The binder covered a patch of strands, loops and helices on the pyridoxamine 5'-phosphate oxidase N-terminal domain-containing protein from Nitrosotenuis. This surface offered exposed backbone and hydrophobic side chains, mixed with polar and charged ones.

Target sequence: MVLIPEKIKQLIRKEKAFVVGTADKMGMPNVSPRTTFFLAPDGTIYWLELFKHKTYRNFQTNPWCSITVFDKKRLGGYQIKGKVQVVIDKKTRADITARIIDRLTREHRQRILKENKNPHLVKFVPKIFYSLNPNELSDSPLGLEATEESLNAANMQW

Starting minibinder, 66 residues: MEKRKPSKEEVAALAISLASFSDKDIDFKDLAAFAEEYEFSEDELSGSDEAYQKILEKFYDFLAKQ

All structures and binding effects described here came from computation rather than experiment. Each design was made from, and compared with, the baseline: the best design up to that point, initially the starting sequence.

## Design 1: A13D, I16T and S20L

Together, A13D, I16T and S20L made the binder far inferior to the baseline in predicted binding. In the binder's first helix, Ala13 had rested on target Val86 and Ile88, Ile16 on Tyr56, Phe59, Gln60 and Val86, and Ser20 had hydrogen-bonded to target Lys83 and Val84. No reliable pose emerged, and no single swap could be blamed.

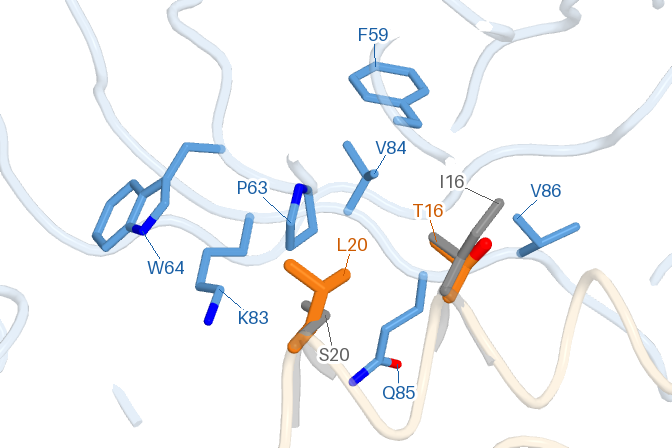
S20L and I16T overlaid on the earlier pose, with old side chains gray, new ones orange and target residues, including Phe59, Pro63 and Val84, blue. In every panel, a dashed line is a polar contact in that particular model; the text counts only contacts that most of the models share.

## Design 2: D27N

With D27N, the binder was expected to bind much as before. Neither aspartate nor asparagine at this loop position kept steady contact with the target, which probably made the charge dispensable. Elsewhere, binder Glu9 gained contact with target His120, but the baseline stayed.

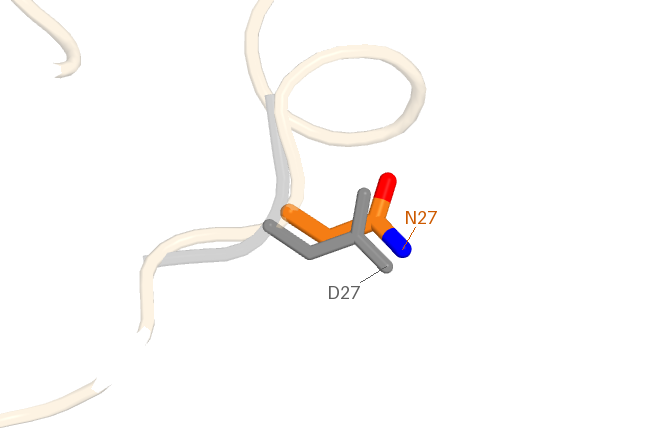
D27N, with no target residue close enough to be drawn.

## Design 3: E10N

E10N greatly weakened modelled binding. Binder Glu10 had lain against target Ile88, whereas the variant could not be placed with confidence. Glutamate has a short hydrocarbon stem beneath its charge, and asparagine may have lacked the reach to replace it.

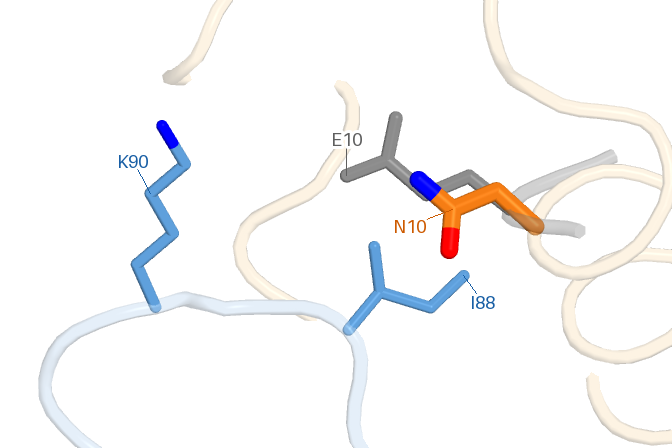
E10N beside target Ile88 and Lys90.

## Design 4: D23R

Computed against the baseline, D23R was negative for binding. Asp23, in a binder loop, had formed a salt bridge with target Lys83 while lying against the like-charged Glu149. The arginine's position was uncertain, but putting a positive charge near the lysine plausibly turned attraction into repulsion.

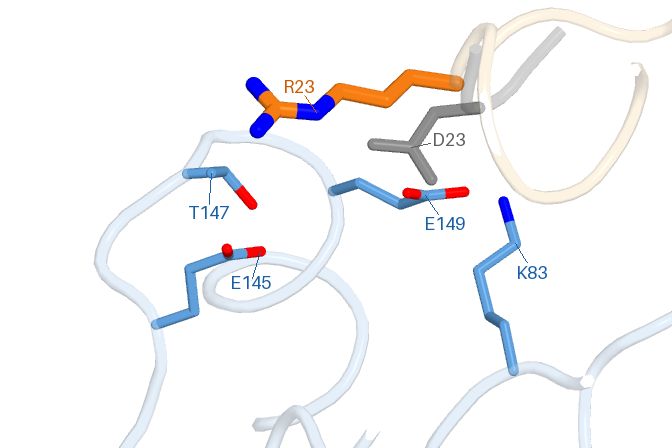
D23R with target Lys83, Glu145, Thr147 and Glu149.

## Design 5: R4Q, S17T and Y52S

For R4Q, S17T and Y52S, the predicted outcome was a large loss of affinity. Binder Arg4 had sat near the like-charged target Lys90. Binder Ser17 and Tyr52 had both touched target Gln85, with the serine also hydrogen-bonding to the Val86 backbone. Any relief of repulsion was apparently outweighed, although no dependable structure showed how.

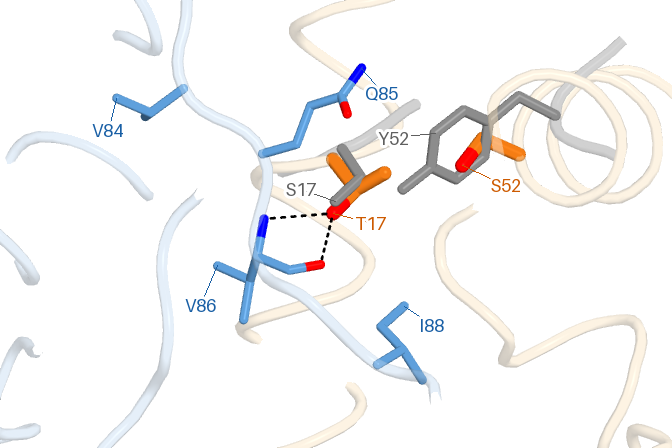
S17T and Y52S near target Val84, Gln85, Val86 and Ile88.

## Design 6: I16V

I16V made the binder inferior to the baseline in predicted binding. Binder Ile16 had nestled among target Tyr56, Phe59, Gln60 and Val86. Valine keeps the branched, hydrophobic character but is a carbon smaller, so it may have underfilled this site; its placement remained unresolved.

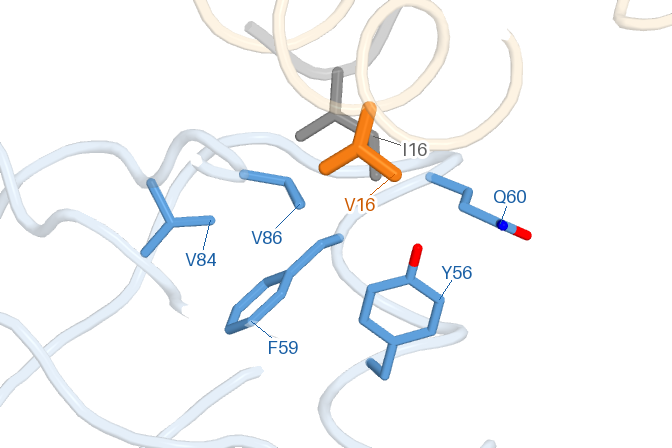
I16V among target Tyr56, Phe59, Gln60, Val84 and Val86.

## Design 7: A13F

With A13F, the binder was expected to bind far less avidly. Binder Ala13 had reached target Val86 and Ile88 with only a methyl group, implying a close approach by the helix. A rigid aromatic ring probably crowded that space, though there was no trustworthy pose to confirm it.

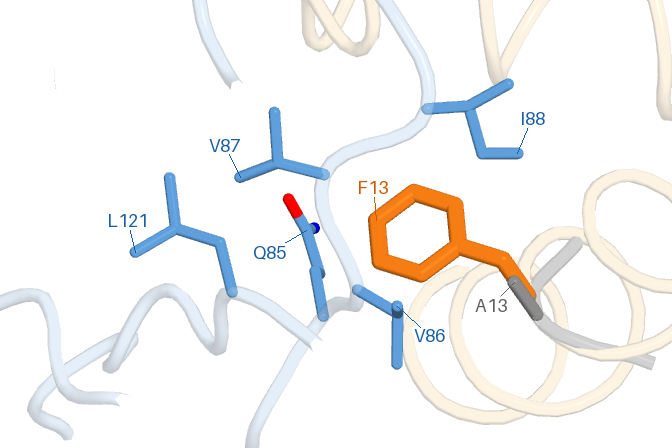
A13F overlaid on the earlier pose, near target Val86, Ile88 and Leu121.

## Design 8: A13L

A13L sharply weakened computed binding. Leucine might seem a natural partner for target Val86 and Ile88, which the binder's alanine had touched, yet no convincing complex resulted. Taken with phenylalanine, this suggested that extra hydrophobic bulk did not suit the position.

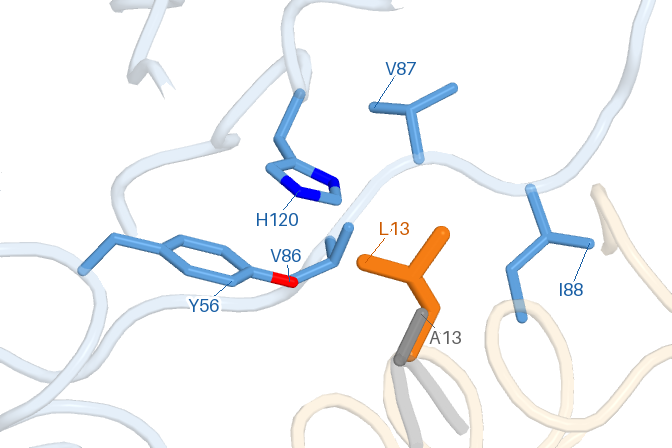
A13L overlaid on the earlier pose, near target Tyr56, Val86, Ile88 and His120.

## Design 9: Y52Q

The computed effect of Y52Q on binding was strongly negative. Tyr52, in the binder's third helix, had leaned on target Gln85. The variant had no clear binding geometry, but a flexible glutamine presumably could not supply the broad, flat packing surface of the ring.

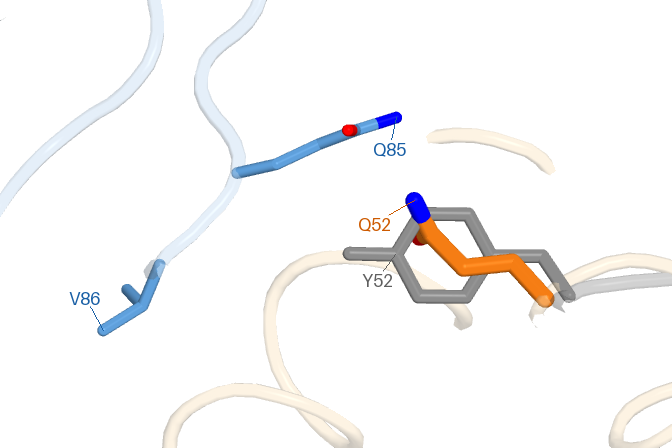
Y52Q overlaid on the earlier pose, beside target Gln85 and Val86.

## Design 10: L45R

For L45R, the prediction was a loss of affinity. Leu45 had reached from a binder loop to target Ile88. Where arginine would sit was unclear, but its charged tip is costly to shield from water and was probably a poor match for isoleucine.

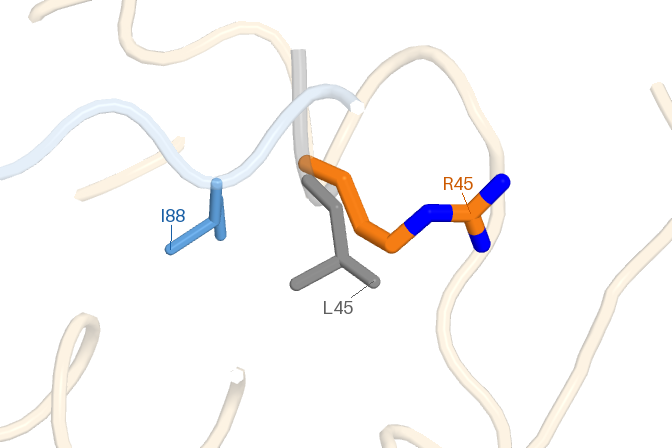
L45R beside target Ile88.

## Design 11: P6L

P6L made the binder far superior to the baseline in predicted binding, and it was carried forward. Pro6, in a binder loop, had made no steady target contact, and leucine only grazed target Ile88. Elsewhere, binder Arg4 and Glu9 gained packing against target Lys90 and His120, respectively, while binder Asp23 stopped touching target Glu149.

So light a direct contact hardly explained so large a gain. Removing proline's backbone constraint may have let the neighboring residues settle better.

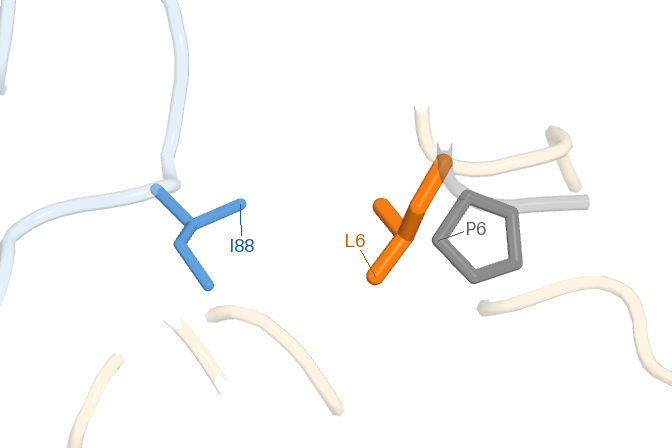
P6L beside target Ile88.

## Design 12: S17A

With S17A, the binder was expected to bind much less avidly. Binder Ser17 had touched target Gln85 and hydrogen-bonded to the backbone of Val86. Alanine lacks the hydroxyl needed for that bond, and the absence of a reliable pose suggested that it had helped align the helix with the strand.

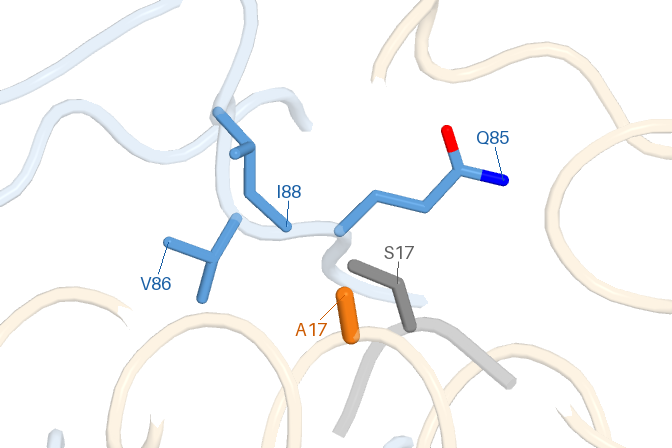
S17A with target Gln85, Val86 and Ile88.

## Design 13: E9Y, L14E and D23Q

Combining E9Y, L14E and D23Q greatly weakened predicted binding. In the baseline, binder Glu9 and Asp23 had formed salt bridges with target Arg93 and Lys83, respectively, and binder Leu14 had covered part of target Ile88. The swaps removed both bridging charges and put a new charge at a hydrophobic contact. The complex was uncertain, and their effects could not be separated.

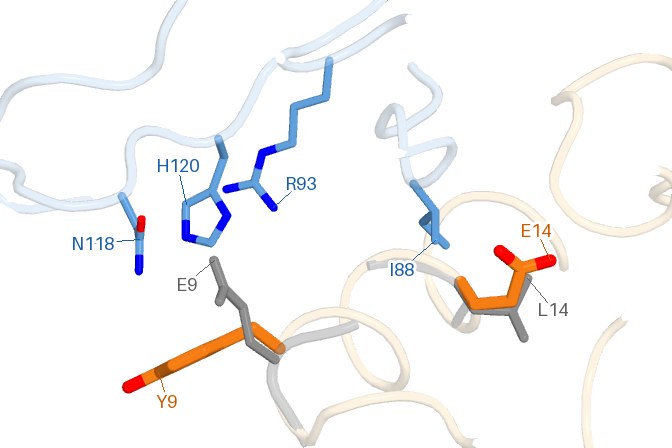
E9Y and L14E overlaid on the earlier pose, with target Ile88, Arg93, Asn118 and His120.

## Design 14: I16Q

Computed against the baseline, I16Q was strongly negative for binding. Binder Ile16 had presented a nonpolar surface to target Tyr56, Phe59, Gln60 and Val86. Glutamine yielded no dependable pose, perhaps because its amide would have to shed water in largely hydrophobic surroundings.

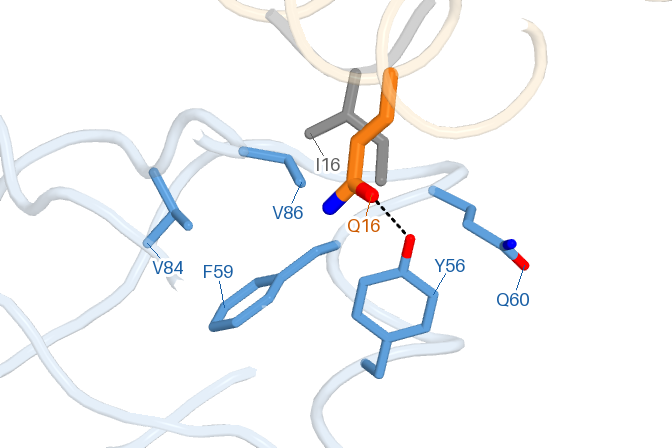
I16Q among target Tyr56, Phe59, Gln60, Val84 and Val86.

## Design 15: A13D

For A13D alone, the predicted outcome was a gain of affinity, and the swap joined P6L in the baseline. Binder Asp13 kept alanine's contacts with target Val86 and Ile88, touched His120, hydrogen-bonded to Tyr56 and His120, and formed a salt bridge with Arg93. Binder Glu9 gave up its own contacts with Arg93 and His120, while binder Arg4 gained a hydrogen bond to the target Ile88 backbone.

Aspartate apparently satisfied polar partners that leucine and phenylalanine could not. It had also been in Design 1, where the accompanying swaps or the absence of P6L may have hidden its value.

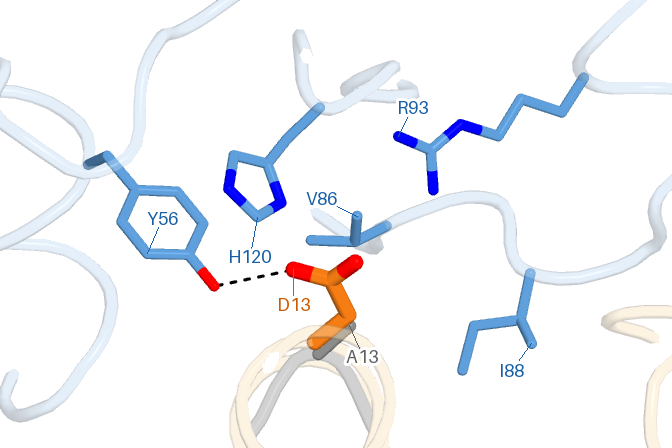
A13D with target Tyr56, Val86, Ile88, Arg93 and His120.

## Design 16: D25E

D25E left the binder on par with the baseline in predicted binding and was not kept. Asp25, in a binder loop, had no steady target contact. The longer glutamate just brushed target Lys25, seemingly too lightly for the opposite charges to matter.

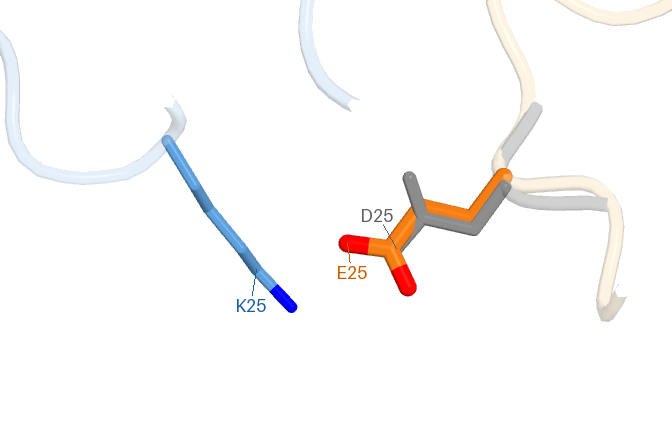
D25E near target Lys25.

## Design 17: I16L

With I16L, the binder was expected to bind less avidly. Leucine retained contact with target Phe59, Gln60 and Val86 but traded Tyr56 for Val84, and binder Glu10 lost its contact with target Ile88. Because leucine and isoleucine differ in branching rather than size, the result pointed to shape as important here.

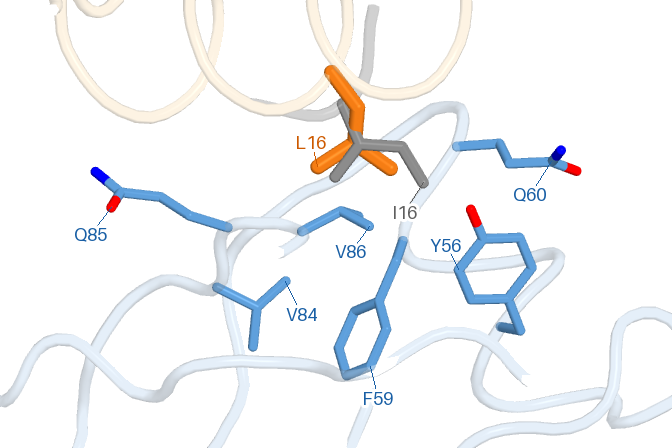
I16L with target Tyr56, Phe59, Gln60, Val84 and Val86.

## Design 18: A15Q, D23G and D25E

Together, A15Q, D23G and D25E strengthened modelled binding, and all were carried forward. Binder Gln15 skimmed target Gln60, where alanine had made no steady contact. Binder Gly23 lost the salt bridge to target Lys83, keeping only a faint touch there and at Glu149, while binder Glu25 now formed a salt bridge with target Lys25.

Since D25E alone had changed little, glycine's flexibility may have helped the glutamate reach its partner, but no individual swap could be credited.

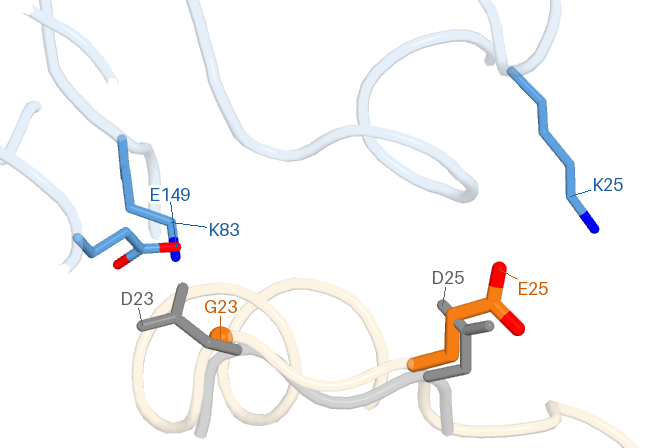
D23G and D25E with target Lys25, Lys83 and Glu149.

## Design 19: L45Y

The computed effect of L45Y on binding was strongly negative. Tyrosine still touched target Ile88, but the backbone-to-backbone hydrogen bond that binder Leu45 had made with target Asp89 disappeared. The larger ring may have pushed the loop out of position.

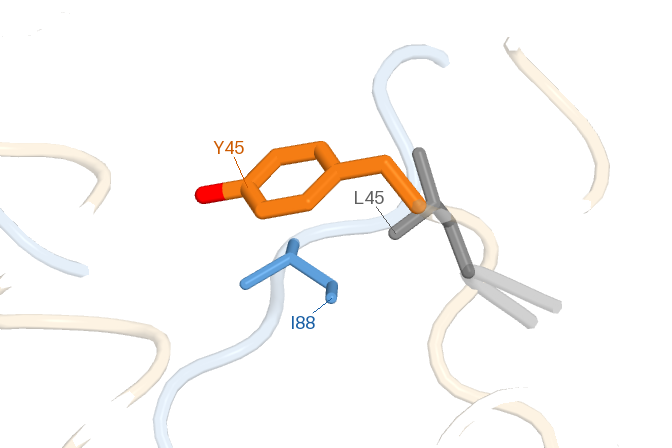
L45Y beside target Ile88.

## The final design

Design 18 was the best overall, carrying P6L, A13D, A15Q, D23G and D25E. Its predicted binding was far better than that of the start, and its interface was modelled with confidence.

Final sequence: MEKRKLSKEEVADLQISLASFSGKEIDFKDLAAFAEEYEFSEDELSGSDEAYQKILEKFYDFLAKQ

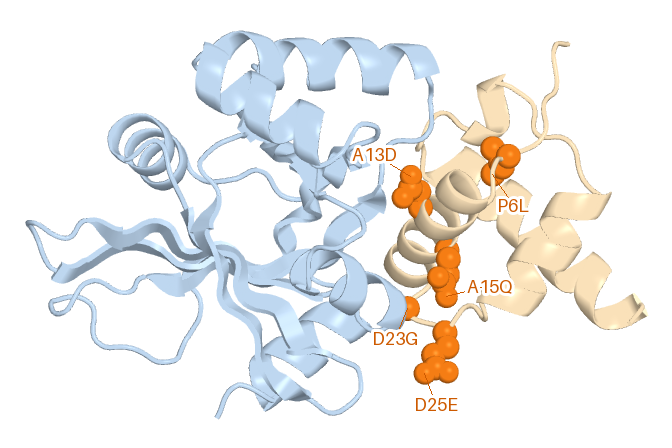
The whole final complex, with the target pale blue, the binder pale orange and side chains that differ from the start as orange spheres.

## What this target wanted from a binder

The predictions favored a first helix fitted closely to the target strand from Lys83 to Val86. Binder position 16 did best with isoleucine, ahead of valine, leucine and glutamine. Position 13 favored aspartate, which engaged target Tyr56, Arg93 and His120. Binder Ser17 and Ser20 offered small hydroxyl groups to the target backbone, although only Ser17 was tested alone.

Around target Ile88, the favored binder had Glu10, Leu14 and Leu45, with leucine rather than proline at position 6, while its Tyr52 ring lay against target Gln85. At the edge, binder Glu25 paired with target Lys25 and was favored in combination with binder Gln15 and Gly23.

The predictions argued against hydrophobic bulk at binder position 13, asparagine at 10, arginine at 23, arginine or tyrosine at 45, and removal of either the Ser17 hydroxyl or the Tyr52 ring.